# Mutating a nanobody against a Leptospiraceae ribosome hibernation promoting factor

The starting design is a 122-residue nanobody modelled against ribosome hibernation promoting factor from a Leptospiraceae bacterium. All structures and binding effects are computed rather than measured, and may be mistaken.

Target, possibly a single domain: MDISYHWHNVEQSDAIEDYTNKKIQKLADHFSSLMSAVVRFKVEKLDQFVELAIDADGHQFIASERDHDLYAAIDLAEEKLEKQIRRHKEKHLSKRHRPRNP

Starting nanobody: QVQLQESGGGLVQAGGSLRLSCAKSGRSSSILVMGWFRQAPGKEREFVAAIFGRGGSTNYADSVKGRFTILRDKGMNTAYLQMNSLEPEDTAVYYCAAIVPDKSDGDYELFWGQGTQVTVSS

A model of the two together, with the target as the first chain:
């Protein structure tokens, strides 16, 4: 799995990347194939922002979040993506059944 | 209750340096971010710098990048603003800000200091 990180006007952090890698790995459990991800971090005043973009099984899932704590923003973005992935899988039930039966 | 006390302001000549301090006291709580804002006469309060609690990330206004450095004592509730290469345009009242978790609601509380005057003469 390929994960690319982009730090816009903010210093890179191995700890934050390690945390984000674990979150993306949890999302990868929803897919049968390799996936790639692009993660963008930005700060503005007292706020921290994250954008997670995941390409898996020919589809793209994107979520953005803001918080005063970047770890919290990452958690919120992962939660948003998980909801998008579940909705995507429900739409494909009649055409292509996957083991994650609702 | 959280209180923020600024110190270290004063009069300095252009090209000079000052170091501001902001000490948090009162309720024992983790700090999510500490930062500095400034307000010149007749202008709106503007962002200067911030330092985040987890990971230690920093953010600076474009006008101060490379000249100002924000620091925070580990394990202590104090932030510092090192201001170098000061210019007359840096003259303002500098306010410390801190964001801490609100125990009651899972929200955040924003606290401000009373401000400290920085005057840069040409």
């Amino acid at each position: 799995m390929d994960i690319s990180y982009h730090w816009h006007n903010v210093e890179q952090s191995d700890a934050i990347e390690d945390y984000t890698n674990k979150k993306i790995q949890k999302l990868a459990d929803h897919f049968s194939s390799l996936m790639s991800a692009v993660v963008r971090f930005k700060v503005e005043k007292l706020d921290q922002f994250v954008e997670l973009a995941i390409d898996a099984d020919g589809h793209q899932f994107i979520a953005s979040e803001r918080d005063h704590d970047l770890y919290a923003a990452i958690d919120l973005a992962e939660e948003k993506l998980e909801k998008q992935i579940r909705r995507h899988k429900e739409k494909h039930l009649s055409k292509r059944h996957r083991p994650r039966n609702p | 209750q959280v209180q923020l006390q600024e110190s270290g302001g004063g009069l300095v000549q252009a090209g000079g340096s000052l170091r501001l301090s902001c000490a948090k006291s009162g309720r024992s709580s983790s700090i999510l971010v500490m930062g500095w804002f400034r307000q010149a006469p007749g202008k709106e309060r503007e962002f200067v710098a911030a330092i985040f609690g987890r990971g230690g990330s920093t953010n600076y206004a474009d006008s101060v990048k490379g000249r100002f450095t924000i620091l925070r004592d580990k394990g202590m509730n104090t932030a510092y603003l090192q201001m170098n290469s000061l210019e007359p345009e840096d003259t303002a009242v500098y306010y410390c800000a801190a964001i801490v978790p609100d125990k009651s609601d899972g929200d955040y509380e924003l606290f401000w200091g009373q401000g400290t005057q920085v005057t840069v003469s040409s």

Numbering is sequential along each chain, with no antibody scheme applied. Nanobody V33, F37, F52 and I99 gather around target L46, in a loop, while nanobody F47 and N59 meet target K45. Nearby, nanobody L32, R54 and Y108 cover target residues 67–69 and Y71. Every mutation is made in the nanobody, on the best design so far, called the parent.

## Trial 1: N59R

N59, in CDR2, rests against target V43 and hydrogen-bonds to the backbone of target K45. For the N59R variant, the interface is predicted to bind worse, and the parent stays. No reliable pose emerges. Arginine may be too long to keep the backbone bond, and it brings positive charge near a lysine.

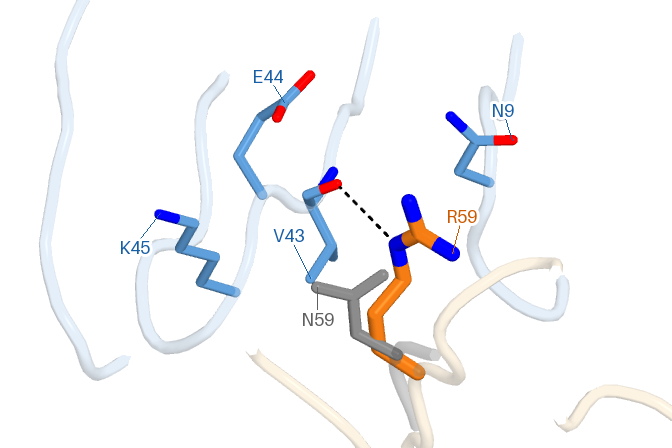
N59R near target V43, E44 and K45, with the old side chain gray, the new one orange and target residues blue. Throughout, dashed lines are the polar contacts of just the one model drawn; a bond that most other predictions lack is treated as absent in the text.

## Trial 2: F52D

F52, in CDR2, lies across target V43, L46, D47 and Q48. The F52D variant is the weaker predicted binder and is dropped. Aspartate only grazes target Q48, and nanobody L32 loses target H68. A small, charged group probably cannot replace the ring's broad nonpolar surface.

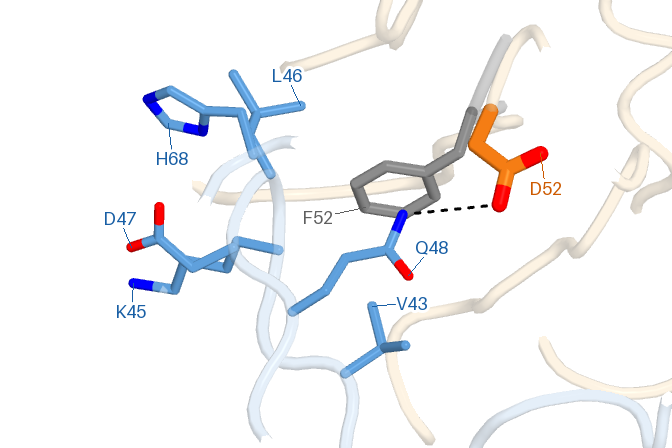
F52D with target V43, L46, D47 and Q48.

## Trial 3: A50N and F52E

A50N changes a CDR2 alanine that brushes target K45 and L46, while F52E replaces the neighboring ring. Predicted binding suffers greatly, and the parent stays. The model cannot place the variant reliably. Losing the ring to an acid echoes trial 2, though the two mutations' effects cannot be separated.

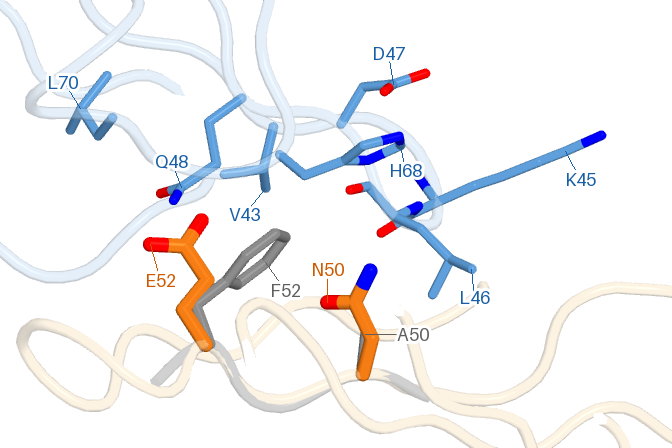
A50N and F52E, overlaid on the parent's pose, near target V43, K45, L46 and Q48.

## Trial 4: D107E

D107, in CDR3, has no consistent contact with the target. For D107E, the modelled interface binds about the same, so the mutation is not kept. Glutamate preserves the charge and also stays clear of the target, which likely explains the result.

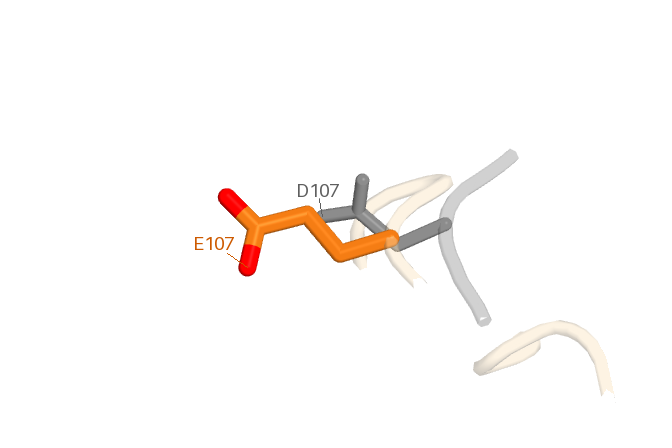
D107E, with no target residue close enough to draw.

## Trial 5: N59Y

N59Y puts an aromatic ring where asparagine meets target V43 and the K45 backbone. This variant is much the weaker predicted binder and is discarded. Its pose is uncertain. Together with N59R, it suggests a site suited to a compact hydrogen-bonding side chain.

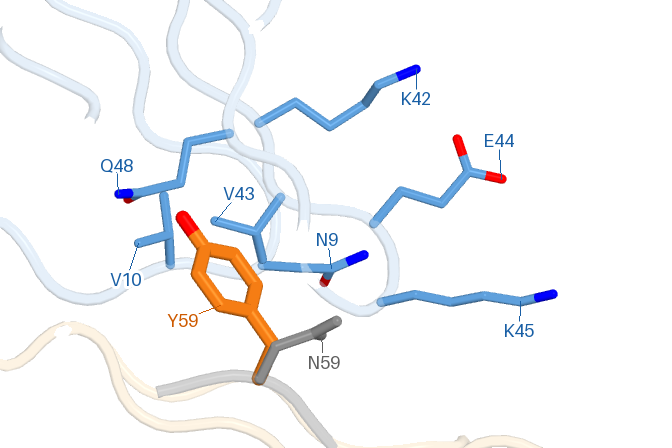
N59Y, overlaid on the parent's pose, near target V43, E44 and K45.

## Trial 6: G35I

G35, in CDR1, makes only glancing contact with target L46. With G35I, computed binding suffers heavily, and the parent stands. No dependable complex forms. The branched side chain may fill space that target L46 needs, or disturb the nanobody's own packing.

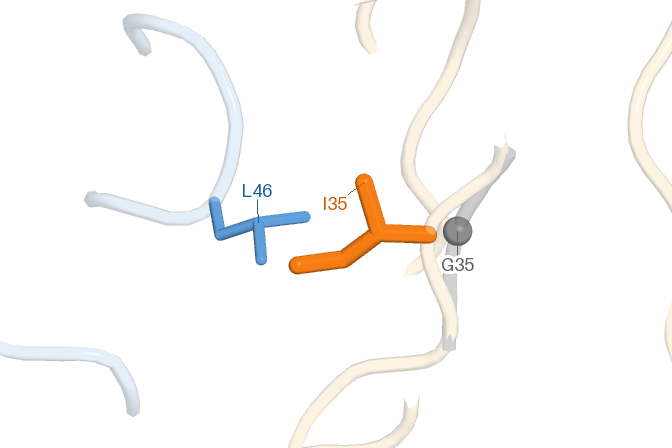
G35I, overlaid on the parent's pose, beside target L46.

## Trial 7: F52W

F52W enlarges the ring that covers target V43, L46, D47 and Q48. The interface is predicted to bind better, and this variant becomes the parent. Tryptophan retains target V43, L46 and Q48 and adds hydrogen bonds to Q48 and the H68 backbone. Nanobody L32 also reaches target D69. The gain plausibly comes from adding polar bonds while keeping an aromatic surface.

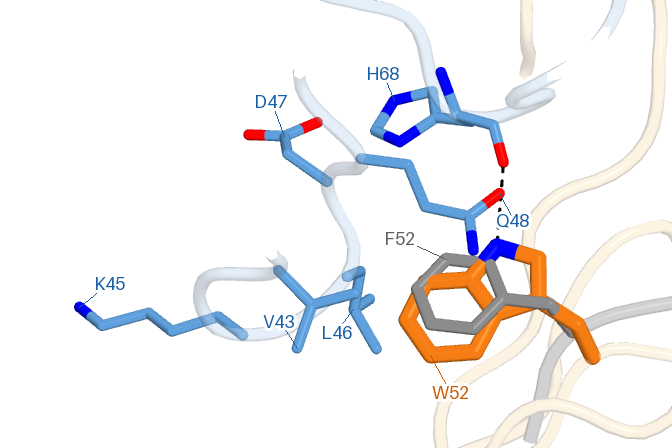
F52W with target V43, L46, Q48 and H68.

## Trial 8: S57I and Y108R

S57, in CDR2, skims target V10 and Q48. Y108, in CDR3, lies against target D67 and H68 and hydrogen-bonds to D67. The S57I/Y108R variant is the stronger predicted binder, and both mutations carry forward.

I57 makes nonpolar contact with target V10 and I16, while R108 forms a salt bridge with target D67 and stays against H68. Nanobody R54 pairs with target D69, as in the starting design, and the backbone of nanobody G55 hydrogen-bonds to target S13. Both substitutions suit their surroundings, so either could be responsible.

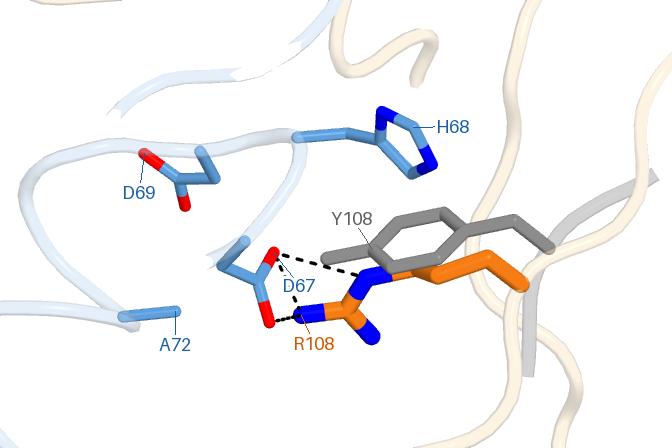
Y108R with target D67, H68 and D69.

## Trial 9: G55D

G55, in CDR2, reaches target S13 through its backbone hydrogen bond. With G55D, predicted binding improves, giving a new parent. Aspartate contacts target I16 and hydrogen-bonds to Q48, and nanobody W52 picks up target D47. These gains apparently outweigh the loss of the S13 bond and of the contacts from nanobody L32 to target D69 and nanobody I57 to target I16.

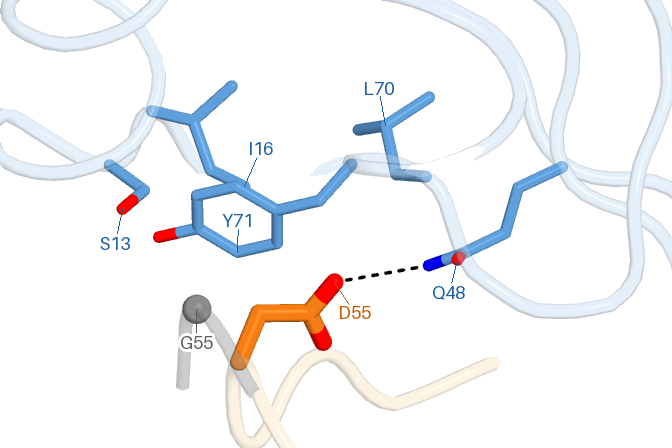
G55D with target S13, I16 and Q48.

## Trial 10: L32Y and R54A

L32, in CDR1, touches target H68. R54, in CDR2, forms a salt bridge with target D69 and leans on Y71. For L32Y/R54A, the modelled interface binds much as before, and the parent stays. A54 keeps target Y71 but loses the salt bridge, while Y32 spans target H68 and D69. The added contact may offset the loss, or the bridge may contribute little.

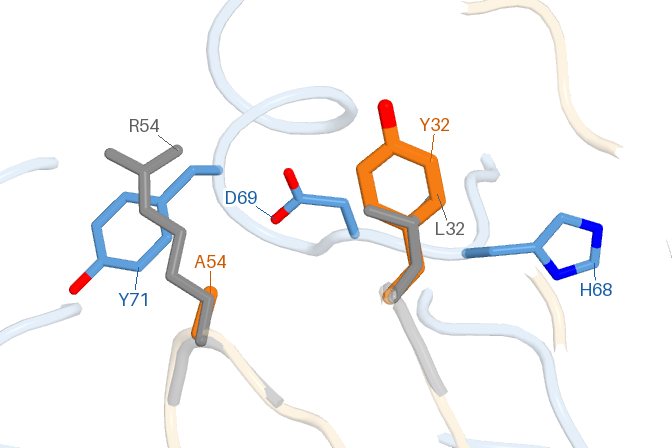
L32Y and R54A with target H68, D69 and Y71.

## Trial 11: R108E

R108E reverses the charge of the residue that pairs with target D67 and touches H68. This variant is the weaker predicted binder and is set aside. Glutamate keeps target H68 and even hydrogen-bonds to it, but sits close to the negative D67. Trading attraction for repulsion is the likely cost.

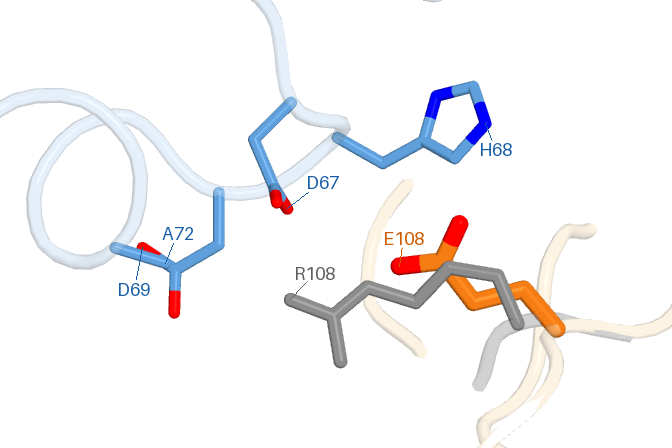
R108E with target D67, H68 and D69.

## Trial 12: L32S, I57L and I99T

L32 touches target H68, I57 touches target V10, and I99, in CDR3, contacts target L46 and H68. With L32S, I57L and I99T together, predicted binding suffers greatly, and none is kept.

L57 retains target V10, but S32 scarcely reaches H68 and T99 loses L46. The hydrogen bonds from nanobody W52 and D55 to target Q48 disappear, and nanobody R108 switches from target D67 to D47. Thinner nonpolar cover at positions 32 and 99 may let the interface shift.

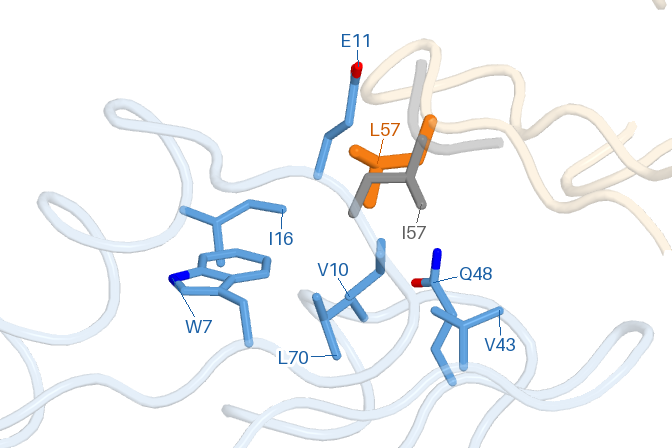
I57L with target W7, V10 and I16.

## Trial 13: R54M, N59F and I99T

R54M, N59F and I99T alter the residues facing target D69 and Y71, V43 and K45, and L46 and H68, respectively. The interface is predicted to bind far worse, so the parent remains. No credible pose is found. N59F is a plausible contributor, given the earlier bulky replacements there, but it is not isolated.

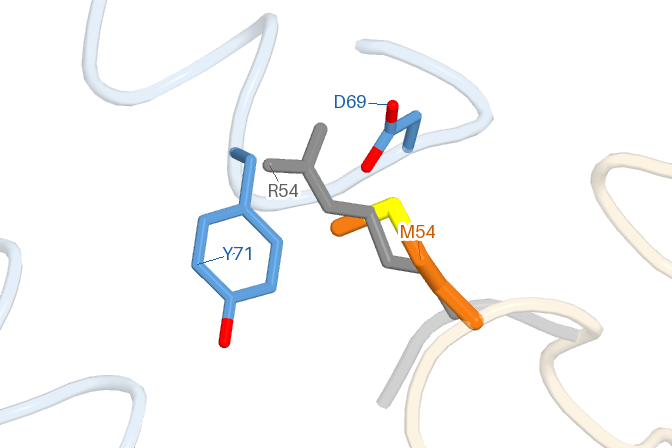
R54M, overlaid on the parent's pose, near target D69 and Y71.

## Trial 14: I99L and R108L

I99 contacts target L46 and H68, and R108 pairs with target D67. The I99L/R108L variant is a far weaker predicted binder and is dropped. Its placement is unresolved. Leucine cannot form the salt bridge at position 108, and its different branching may fit poorly at 99.

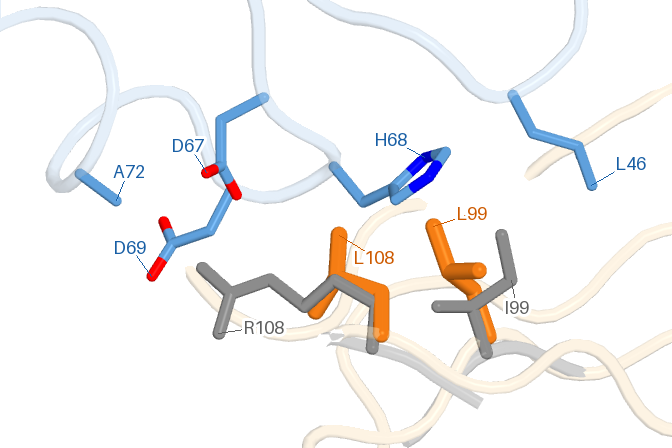
I99L and R108L, overlaid on the parent's pose, near target L46, D67 and H68.

## Trial 15: V33I and G35S

In CDR1, V33 sits against target L46 and G35 just reaches it. With V33I and G35S, computed binding suffers severely, and the parent stays. The model gives no trustworthy pose. Both mutations add volume near target L46, so crowding is a reasonable inference, as with G35I.

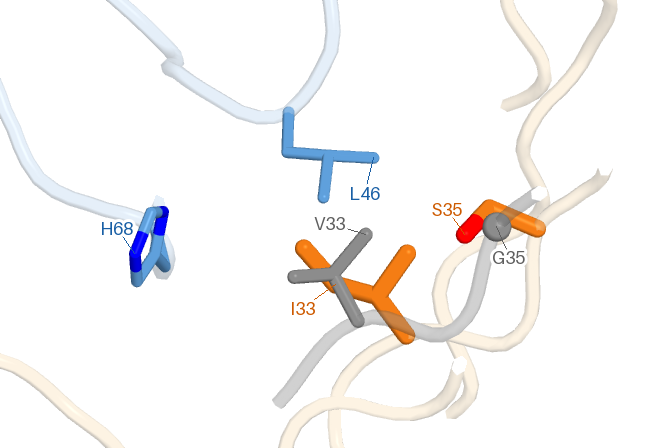
V33I and G35S with target L46 and H68.

## Trial 16: L110M

L110, in CDR3, lightly touches target L46. For L110M, the interface is predicted to bind about equally well, and the parent is retained. Methionine makes the same marginal contact, probably too small for this conservative swap to matter.

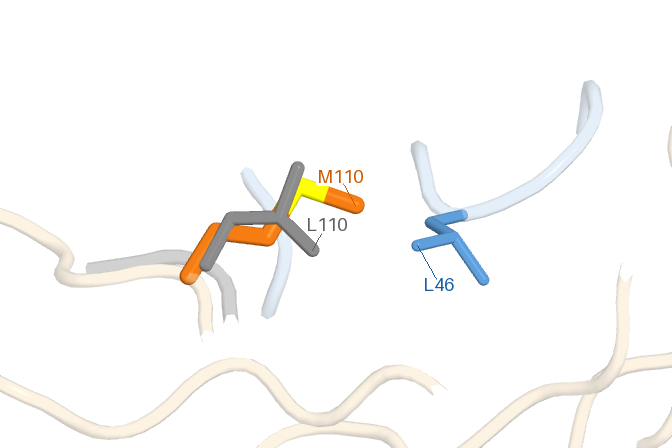
L110M beside target L46.

## Trial 17: R54V, I57T and R108P

R54 and R108 form salt bridges with target D69 and D67, and I57 contacts target V10. The R54V/I57T/R108P variant is much weaker in predicted binding and is discarded. No pose is well supported. Neither salt bridge is possible, threonine is more polar than isoleucine, and proline may distort CDR3; any of these could contribute.

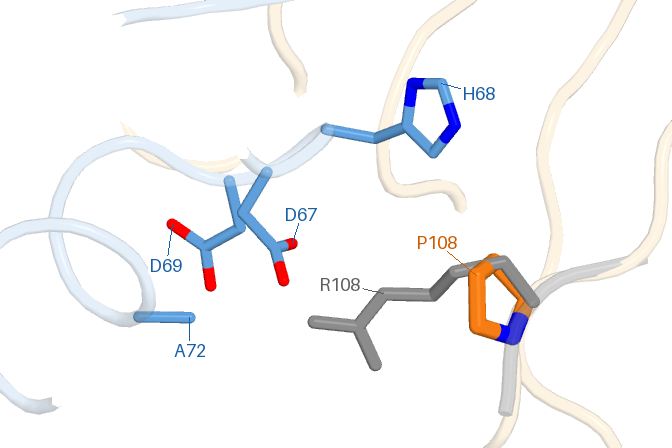
R108P, overlaid on the parent's pose, near target D67, H68 and D69.

## Trial 18: W52F, G53A and D105T

W52 covers target V43, L46, D47 and Q48, with hydrogen bonds to Q48 and the H68 backbone. G53, in CDR2, and D105, in CDR3, make no lasting target contact. With W52F, G53A and D105T, predicted binding improves, and all three carry forward.

F52 gives up the hydrogen bonds but covers the same four target residues plus H68, which nanobody V33 now also touches. A53 and T105 remain out of contact. The contacts do not clearly explain the gain, especially as tryptophan outperformed phenylalanine earlier. Alanine might stiffen CDR2, and D105T removes a negative charge, but neither is tested alone.

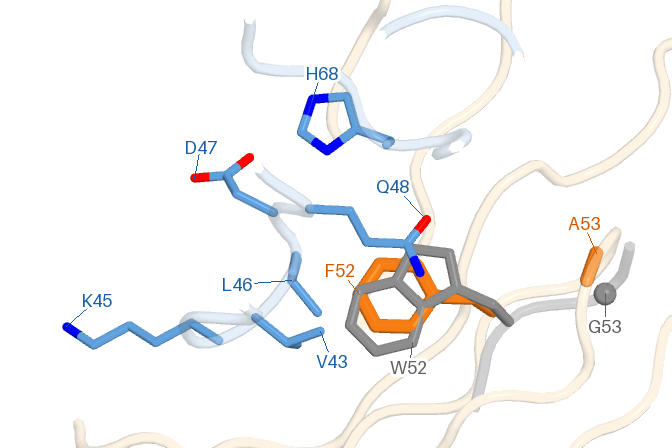
W52F and G53A with target V43, L46, D47, Q48 and H68.

## Trial 19: A50Y and R54E

A50 brushes target K45 and L46, while R54 pairs with target D69 and touches Y71. For A50Y/R54E, the interface is predicted to bind far worse, and the parent stands. The pose is unreliable. Tyrosine may crowd the target loop, and glutamate may repel target D69.

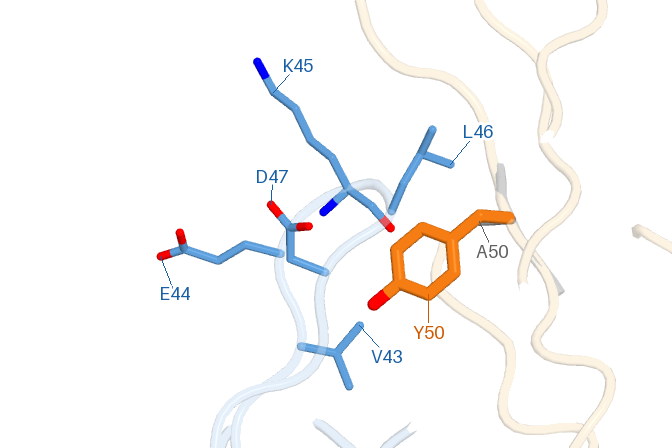
A50Y, overlaid on the parent's pose, near target K45, L46 and D47.

## The best design and the target's preferences

The best design comes from trial 18 and differs from the start by G53A, G55D, S57I, D105T and Y108R. Its interface is confidently modelled, and its predicted binding is far better than the starting design's.

Final nanobody: QVQLQESGGGLVQAGGSLRLSCAKSGRSSSILVMGWFRQAPGKEREFVAAIFARDGITNYADSVKGRFTILRDKGMNTAYLQMNSLEPEDTAVYYCAAIVPDKSTGDRELFWGQGTQVTVSS

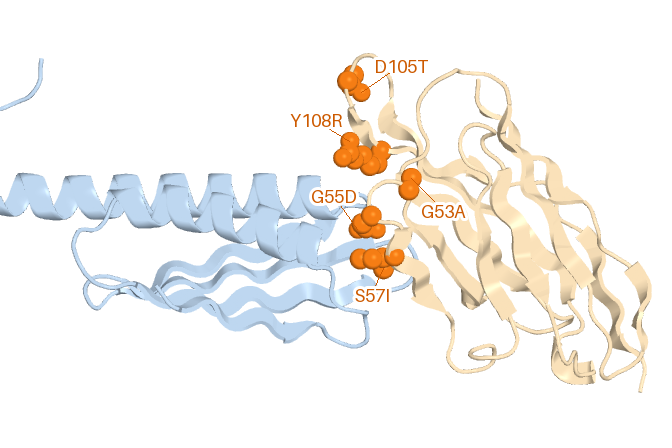
The final complex, with the target pale blue, the nanobody pale orange and side chains that differ from the start as orange spheres.

The predictions favor a close nonpolar fit around target L46 and H68, supplied by nanobody L32, V33, F37, F52 and I99. Nanobody position 52 suits an aromatic ring, either phenylalanine or tryptophan. Positions 35 and 50 appear best left small, although 50 is only changed alongside other mutations. Position 59 favors asparagine, which bonds to the backbone of target K45 while nanobody F47 contacts the same lysine.

Around this core, the favored design has an aspartate at nanobody position 55 bonding to target Q48, an isoleucine at 57 against target V10, and arginines at 108 and 54 facing target D67 and D69. The arginine at 54 appears replaceable, at least alongside L32Y. The predictions argue against acids at nanobody positions 52 and 108, long or bulky side chains at 59, and added bulk or reduced nonpolar cover around target L46.